# Substitutions in a minibinder against a Bacteroidota acyltransferase

The target was an acyltransferase from Bacteroidota, possibly a single domain of it.

Target sequence: MAYSNYSHKPRGILFALRMKAGKWLAGHFPLNIVRVWGLRFCGFKVGRQVYVGQGLFIASMNTEDNCMLIIGDRVAIGPQVMLILSSDANYSQLADIFKPVRGTITLKSDCWIGARAVILPGIIINESAIVGAGAVVTHSVDSKTIVAGVPAKVLKRIG

Starting binder sequence: GDAEEATPEDFRVTLRAMRASGSELYEELDEEQGEDGALAAYEEITDPEGREAVRIFIRLFLAELDFSDEPELREKARAILRRRRRS

In silico complex, binder last:
Amino acid sequence: MAYSNYSHKPRGILFALRMKAGKWLAGHFPLNIVRVWGLRFCGFKVGRQVYVGQGLFIASMNTEDNCMLIIGDRVAIGPQVMLILSSDANYSQLADIFKPVRGTITLKSDCWIGARAVILPGIIINESAIVGAGAVVTHSVDSKTIVAGVPAKVLKRIG
Amino acid sequence: GDAEEATPEDFRVTLRAMRASGSELYEELDEEQGEDGALAAYEEITDPEGREAVRIFIRLFLAELDFSDEPELREKARAILRRRRRS
């Protein structure tokens, strides 16, 4: 019985280190191409000509192998965007009522995510959609649609 | 420390390994910003957490690559990976 839920196995440590290093690169390296590589180093899928603004924060747990970030081509991510792949109530009594929330975030090609936007687990931002700065996106966004606000609401449709 | 911290040359080897791997990422780098620009950006990183993250990236990236067509680069990568080893 080498392992079941034991957290000290070497491969768990290497995965955690990869995740840590990749997230730091994605959020902080001074050159965009390396920030994009940081996301790929985490194991996320990232298309071509993607811009990652400084301060990108990805909330995920190292043991969550079914949480993924998928980014299409020519996506623009503004500074200090938060992508929440998982969330839980930890030691709060609310953990007795609510299970952890997990879900893949998909940013489809040509979408534009405004500075300091927050994207919740399981959200799809469809092609050419725009998320206004500071928005909290609680529902997936249709193609060619602008959303903004907390919670984000449709402002208008593009063409 | 000296053996724990990645050097600019370590990072340069890594950039060349990215190119040799045929990585789509490095092709974009080579076309737009160049190796020297990437090294200058690396040198802007002064905080310990950032230097550690880059060191981890370098080591894990180089350890995962297949250098079958680049023996000189492979030897340089192996030299980097040998530093700070526990025997």

All structures and binding effects described here were predicted by computation, and none was measured.

## Step 1: Leu25Phe and Ile45Val

Both positions lay in binder loops, Leu25 against target Ile33 and Trp37, and Ile45 against target Trp24, Phe29 and Pro30. The pair was predicted to stabilize the complex, and this design became the incumbent.

Val45 kept the same partners, while Phe25 added target Val34. Binder Glu28 traded a backbone hydrogen bond with target Gln49 for a salt bridge with target Arg40. The larger ring may have covered the hydrophobic patch better, but neither substitution was tested alone.

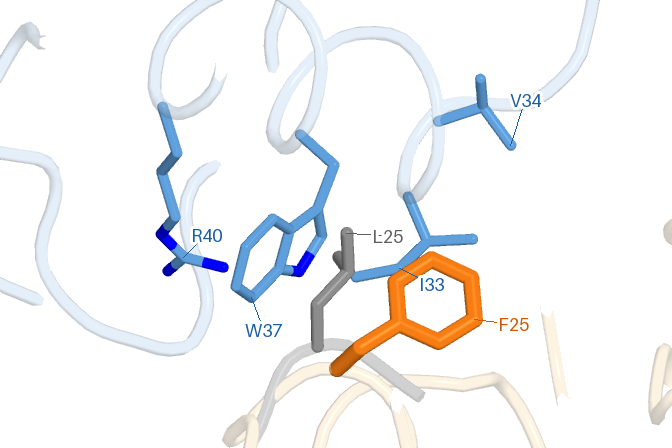
Leu25Phe, with the old side chain in gray, the new one in orange, and target Ile33, Val34, Trp37 and Arg40 in blue. Here and below, any dashes link polar atoms that lie close in one sampled model; the text follows the consensus of the predictions, so the two can differ.

## Step 2: Glu49Gly

Glu49, in binder helix 3, rested against target Trp24. Glycine came out far behind in the prediction and was discarded.

The variant could not be placed reliably on the target. Glycine probably both removed the surface that met the tryptophan and loosened this end of the helix.

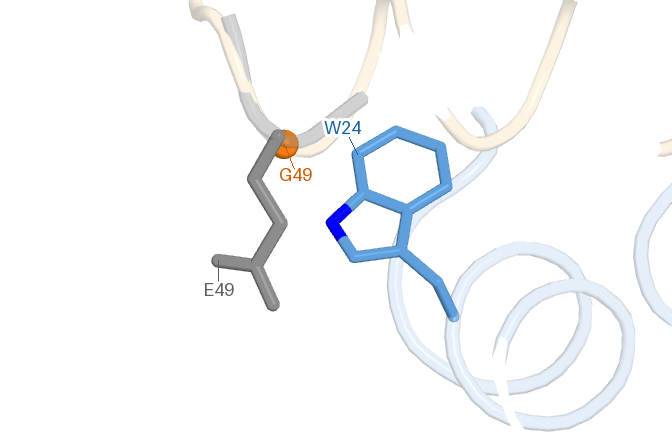
Glu49Gly beside target Trp24, with the variant laid onto the earlier design's pose.

## Step 3: Leu60Gly

Farther along binder helix 3, Leu60 contacted target Arg18 and Phe41. The glycine variant was superior by the score and became the incumbent.

Gly60 only grazed those residues, and the binder shifted. Its Ile56 reached target Phe41 and its Phe61 met target Trp37, while Phe25 left target Val34 and Glu28 lost target Ile33 and Arg40. Removing bulk may have let the helix settle into a better position.

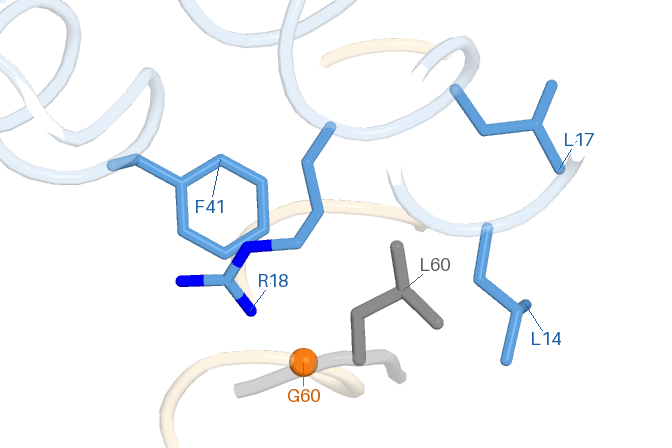
Leu60Gly with target Leu14, Leu17, Arg18 and Phe41.

## Step 4: Glu64Leu

Glu64 of binder helix 3 formed a salt bridge with target Arg18. Leucine was predicted to destabilize the complex, so the incumbent stayed.

Leu64 found no lasting partner. Binder Glu28 regained target Ile33, which apparently did not compensate for the lost charge pair.

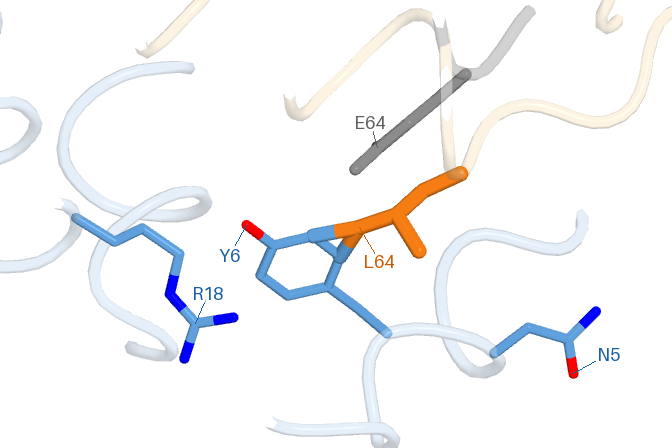
Glu64Leu with target Asn5, Tyr6 and Arg18.

## Step 5: Phe61Leu and Ala63Glu

In binder helix 3, Phe61 lay against target Trp37, and Ala63 had no regular contact with the target. The pair came out ahead in the prediction, and both substitutions were carried forward.

Leu61 met target Phe41 instead, while binder Leu15 and Leu29 took up contact with Trp37. The salt bridge to target Arg48 passed from binder Glu24 to Glu27, and binder Phe11 left target Phe29. The smaller leucine may have allowed repacking around the tryptophan. Glu63 made no persistent contact, though its charge could have suited the arginine-rich site, and the two effects were not separated.

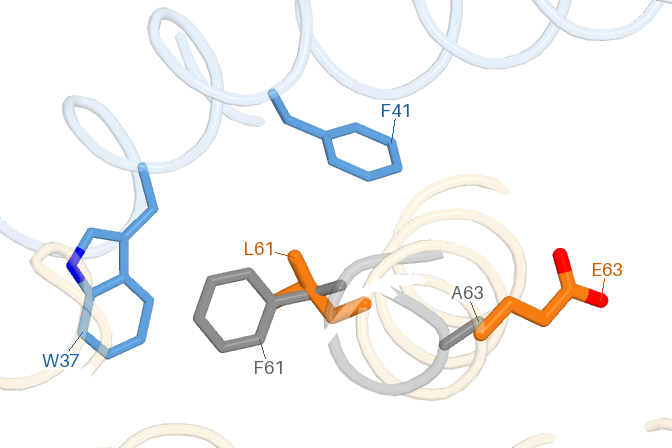
Phe61Leu and Ala63Glu with target Trp37 and Phe41.

## Step 6: Glu32Gln

Binder loop residue Glu32 had no stable partner on the target. Glutamine was inferior by the score and was not kept.

Gln32 was equally unengaged, but binder Leu15 and Leu29 lost target Trp37, and binder Glu24 replaced Glu28 against target Arg48. Losing a negative charge may have altered the loop or weakened a longer-range attraction.

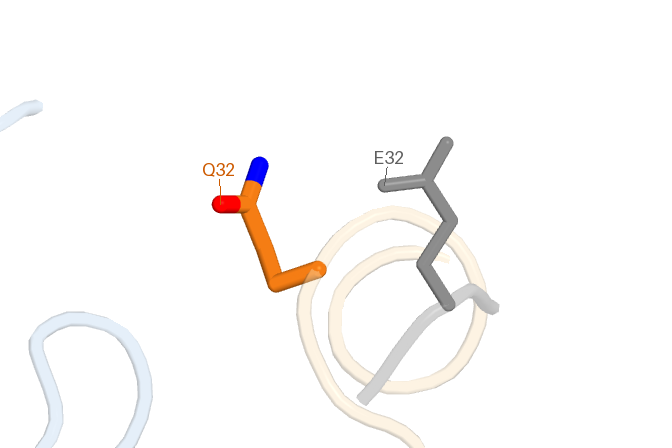
Glu32Gln, with the old binder laid onto the new pose and no target residue near enough to draw.

## Step 7: Val54Ser and Arg55Leu

Val54 in binder helix 3 touched target Phe29, whereas its neighbor Arg55 made no consistent target contact. Together the substitutions were predicted to destabilize the complex and were dropped.

Ser54 only brushed target Leu25 and Phe29, and Leu55 found no partner. Target Trp37 lost binder Leu15 and Met18 but gained a hydrogen bond from binder Glu28. A polar serine facing hydrophobic residues was a plausible cause, although this step did not isolate it.

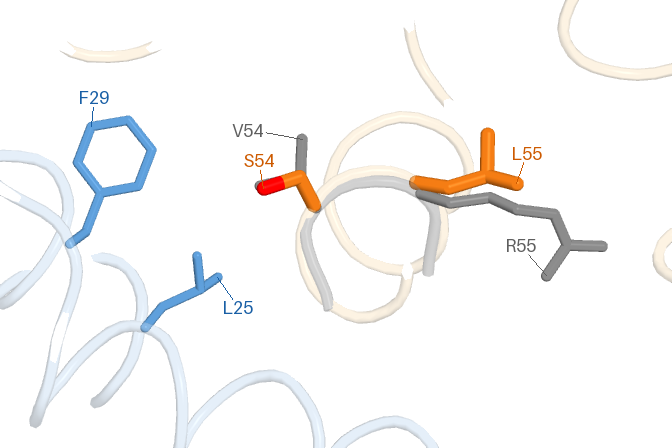
Val54Ser and Arg55Leu with target Leu25 and Phe29.

## Step 8: Glu28Lys

Binder loop residue Glu28 lay against target Ile33 and Arg48. The charge reversal came out behind in the prediction, leaving the incumbent in place.

Lys28 made only a glancing contact with target Gln49, and the salt bridge from binder Glu27 to target Arg48 disappeared. The target's nearby arginines probably made this a poor place for a positive charge.

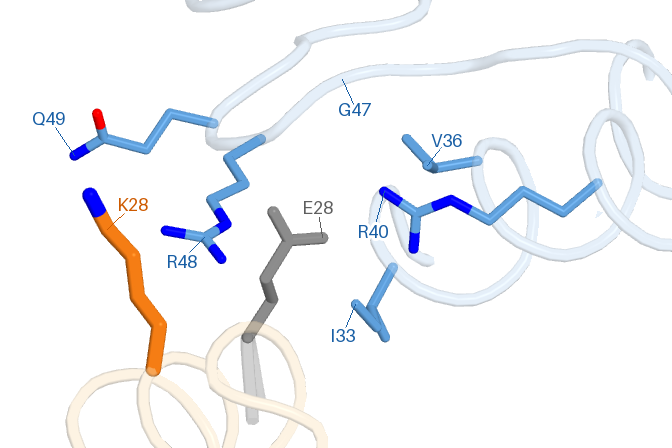
Glu28Lys with target residues including Ile33, Arg40, Arg48 and Gln49.

## Step 9: Val54Ser

Binder Val54, the partner of target Phe29, was now replaced by itself. The variant was inferior by the score and was set aside.

Ser54 again scarcely reached target Leu25 and Phe29, and binder Leu15 again lost target Trp37. Serine was therefore unfavorable even without Arg55Leu, most likely because it lacked valine's branched nonpolar surface.

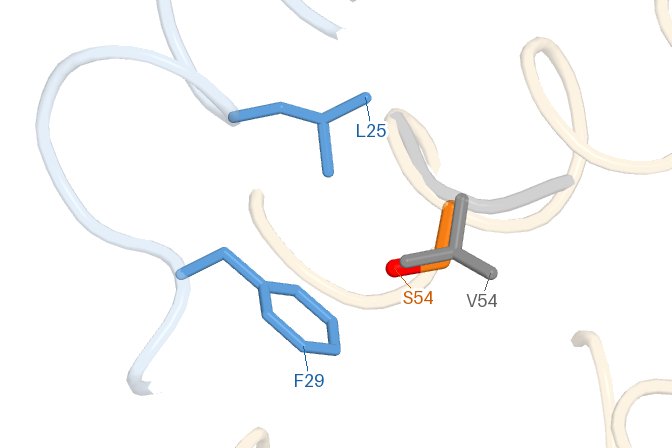
Val54Ser with target Leu25 and Phe29.

## Step 10: Glu32Gln and Leu39Val

Neither Glu32 in the binder's loop nor Leu39 in its helix 2 regularly touched the target. The combination came out behind the incumbent in the prediction and was rejected.

This time Gln32 hydrogen-bonded to the backbone of target Ile33. However, binder Leu15, Phe25 and Glu28 lost target Trp37, Arg40 and Arg48, respectively, which may have outweighed the new bond. Glu32Gln had already been unfavorable alone, and the role of Leu39Val remained unknown.

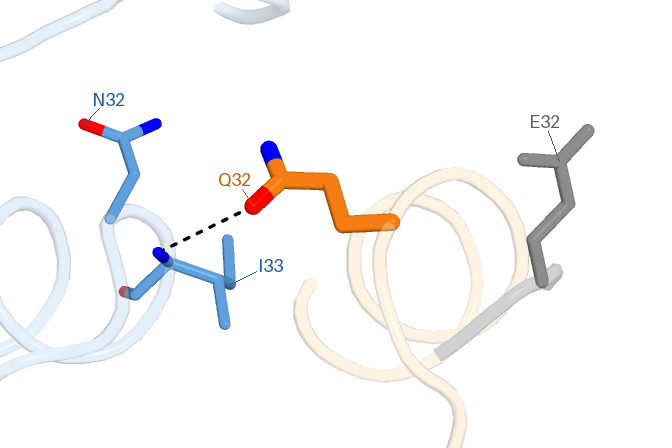
Glu32Gln with target Asn32 and Ile33, the old binder laid onto the new pose.

## Step 11: Ala38Asp and Tyr42Trp

In binder helix 2, Ala38 lightly touched target Phe29 and Leu31, and Tyr42 skimmed the same phenylalanine. The pair was predicted to destabilize the complex severely and was discarded.

No dependable binding arrangement emerged. Aspartate may have put a charge against a hydrophobic loop, or tryptophan may have crowded it, but their shares could not be told apart.

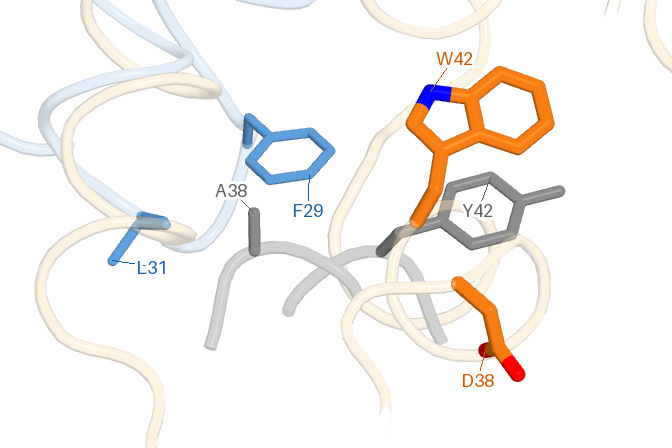
Ala38Asp and Tyr42Trp with target Phe29 and Leu31, the variant laid onto the earlier design's pose.

## Step 12: Phe25Ile and Gly60Trp

In the incumbent, binder Phe25 made a backbone hydrogen bond to target Trp37 and leaned on target Arg40, while Gly60 hardly reached target Arg18 and Phe41. The double variant was far inferior by the score and was not adopted.

Ile25 touched Trp37 but lost the hydrogen bond and Arg40. Trp60 engaged Arg18 and Phe41, as leucine once had, while binder Glu27 and Glu28 lost target Arg48. Bulk at position 60 may have undone the fit gained in step 3, although Phe25Ile could also have contributed.

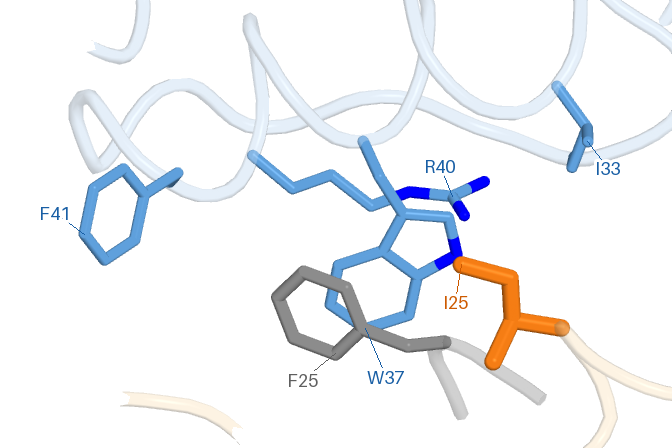
Phe25Ile with target Ile33, Trp37, Arg40 and Phe41.

## Step 13: Leu61Pro

Leu61 in binder helix 3 sat against target Phe41. Proline came out behind in the prediction, and leucine was retained.

Pro61 contacted target Trp37 instead, and binder Leu15 and Leu29 lost that tryptophan. Proline cannot donate a backbone hydrogen bond, so it probably distorted the helix and the surrounding packing.

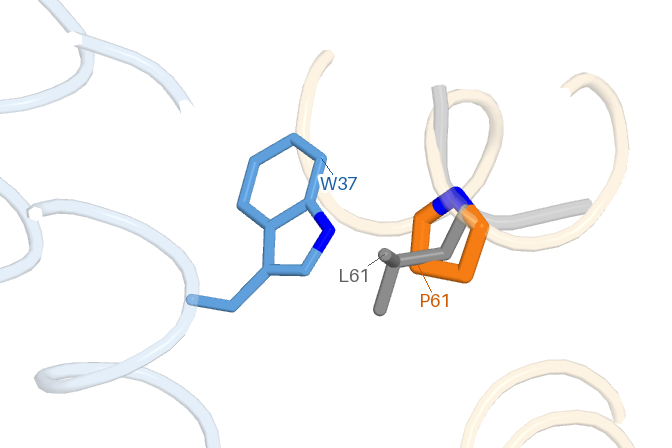
Leu61Pro with target Trp37, the old binder laid onto the new pose.

## Step 14: Glu28Asp and Ile56Met

Binder Glu28 touched target Ile33 and Arg48, and Ile56 in helix 3 nestled among target Leu17, Ala21 and Phe41. These substitutions were predicted to destabilize the complex and were not carried forward.

Asp28 merely grazed target Gln49, and Met56 lost Leu17. Binder Leu15, Met18 and Leu29 also left target Trp37. Glutamate's reach and isoleucine's branching may each have mattered, but neither substitution was isolated.

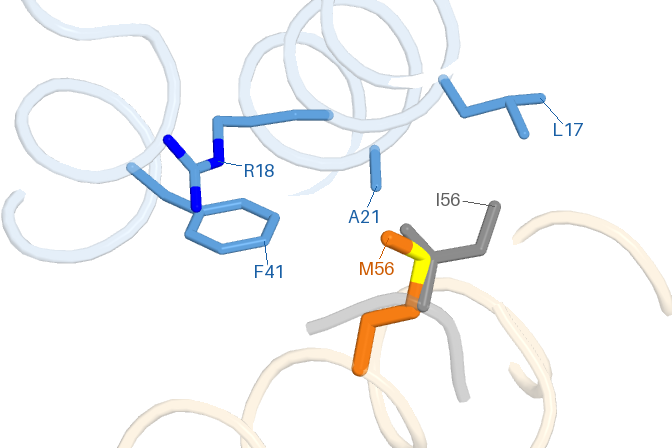
Ile56Met with target Leu17, Arg18, Ala21 and Phe41.

## Step 15: Phe25Leu and Ala38Ser

Binder Phe25 engaged target Trp37 and Arg40, and Ala38 lay at the edge of target Phe29 and Leu31. The pair came out far behind in the prediction, and the incumbent stood.

The binder's restored Leu25 contacted target Arg40 and Arg48 without the hydrogen bond to Trp37, and Ser38 only brushed Leu31. Binder Leu15 and Leu29 lost Trp37, and binder Glu27 lost its salt bridge. Either the missing ring or a hydroxyl beside hydrophobic residues could have been responsible.

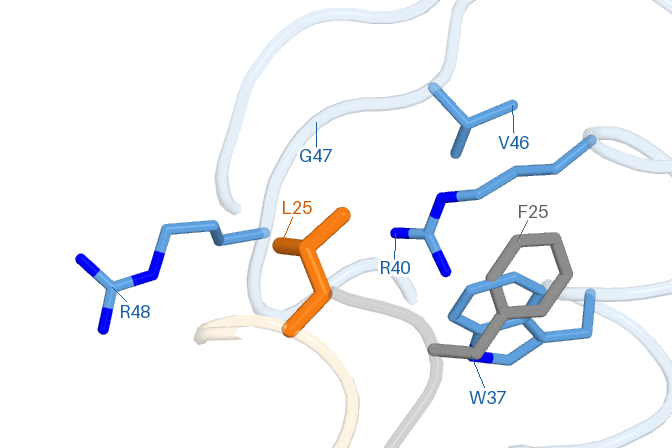
Phe25Leu with target residues including Trp37, Arg40 and Arg48, the old binder laid onto the new pose.

## Step 16: Ala41Pro

Ala41 in binder helix 2 fitted against target Phe29, Pro30 and Leu31. Proline was far inferior by the score and was rejected.

The prediction yielded no trustworthy placement. Proline likely disrupted the helix just where it met the target's loop.

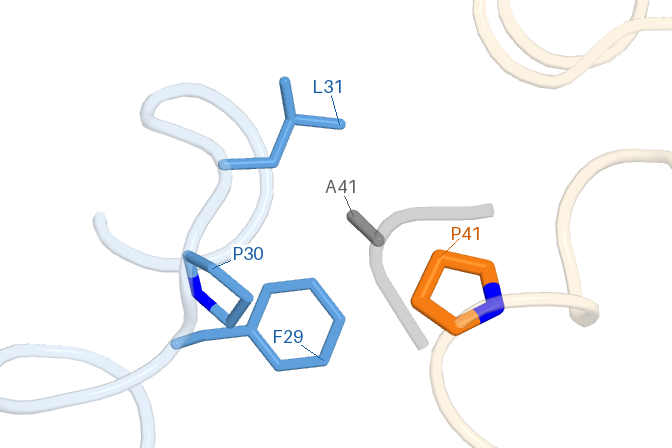
Ala41Pro with target Phe29, Pro30 and Leu31, the variant laid onto the earlier design's pose.

## The final design and what the target favored

The best design was the incumbent from step 5, carrying Leu25Phe, Ile45Val, Leu60Gly, Phe61Leu and Ala63Glu. It came out far ahead of the start in the prediction, with a confidently modelled interface.

Final binder sequence: GDAEEATPEDFRVTLRAMRASGSEFYEELDEEQGEDGALAAYEEVTDPEGREAVRIFIRGLLEELDFSDEPELREKARAILRRRRRS

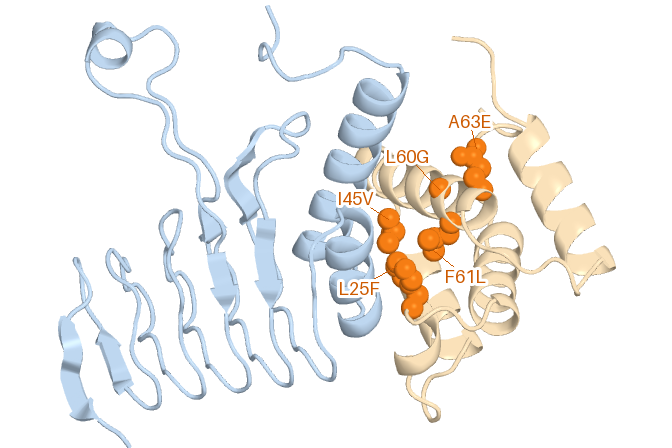
The final complex, with the target in pale blue, the binder in pale orange and the side chains that differ from the start as orange spheres.

The predictions favored a hydrophobic face on binder helix 3, with Ala53, Val54, Ile56, Phe57 and Leu61 covering target Leu17, Ala21, Trp24, Leu25, Phe29, Trp37 and Phe41. Compact nonpolar residues at binder positions 41 and 45 fitted the target loop around Pro30. Binder Leu15, Met18, Phe25 and Leu29 surrounded target Trp37, and glycine was preferred at position 60 despite making little contact itself.

Around this core, the predictions favored glutamates: binder Glu27 and Glu28 beside target Arg48, Glu64 opposite target Arg18, Glu49 against target Trp24, and Glu32 even without a direct partner. They argued against removing or reversing the charges tested, putting serine at position 54, or putting proline at helical positions 41 and 61. On the weaker evidence of paired substitutions, they also disfavored polar residues at position 38, aliphatic replacements for Phe25 and tryptophan at position 60.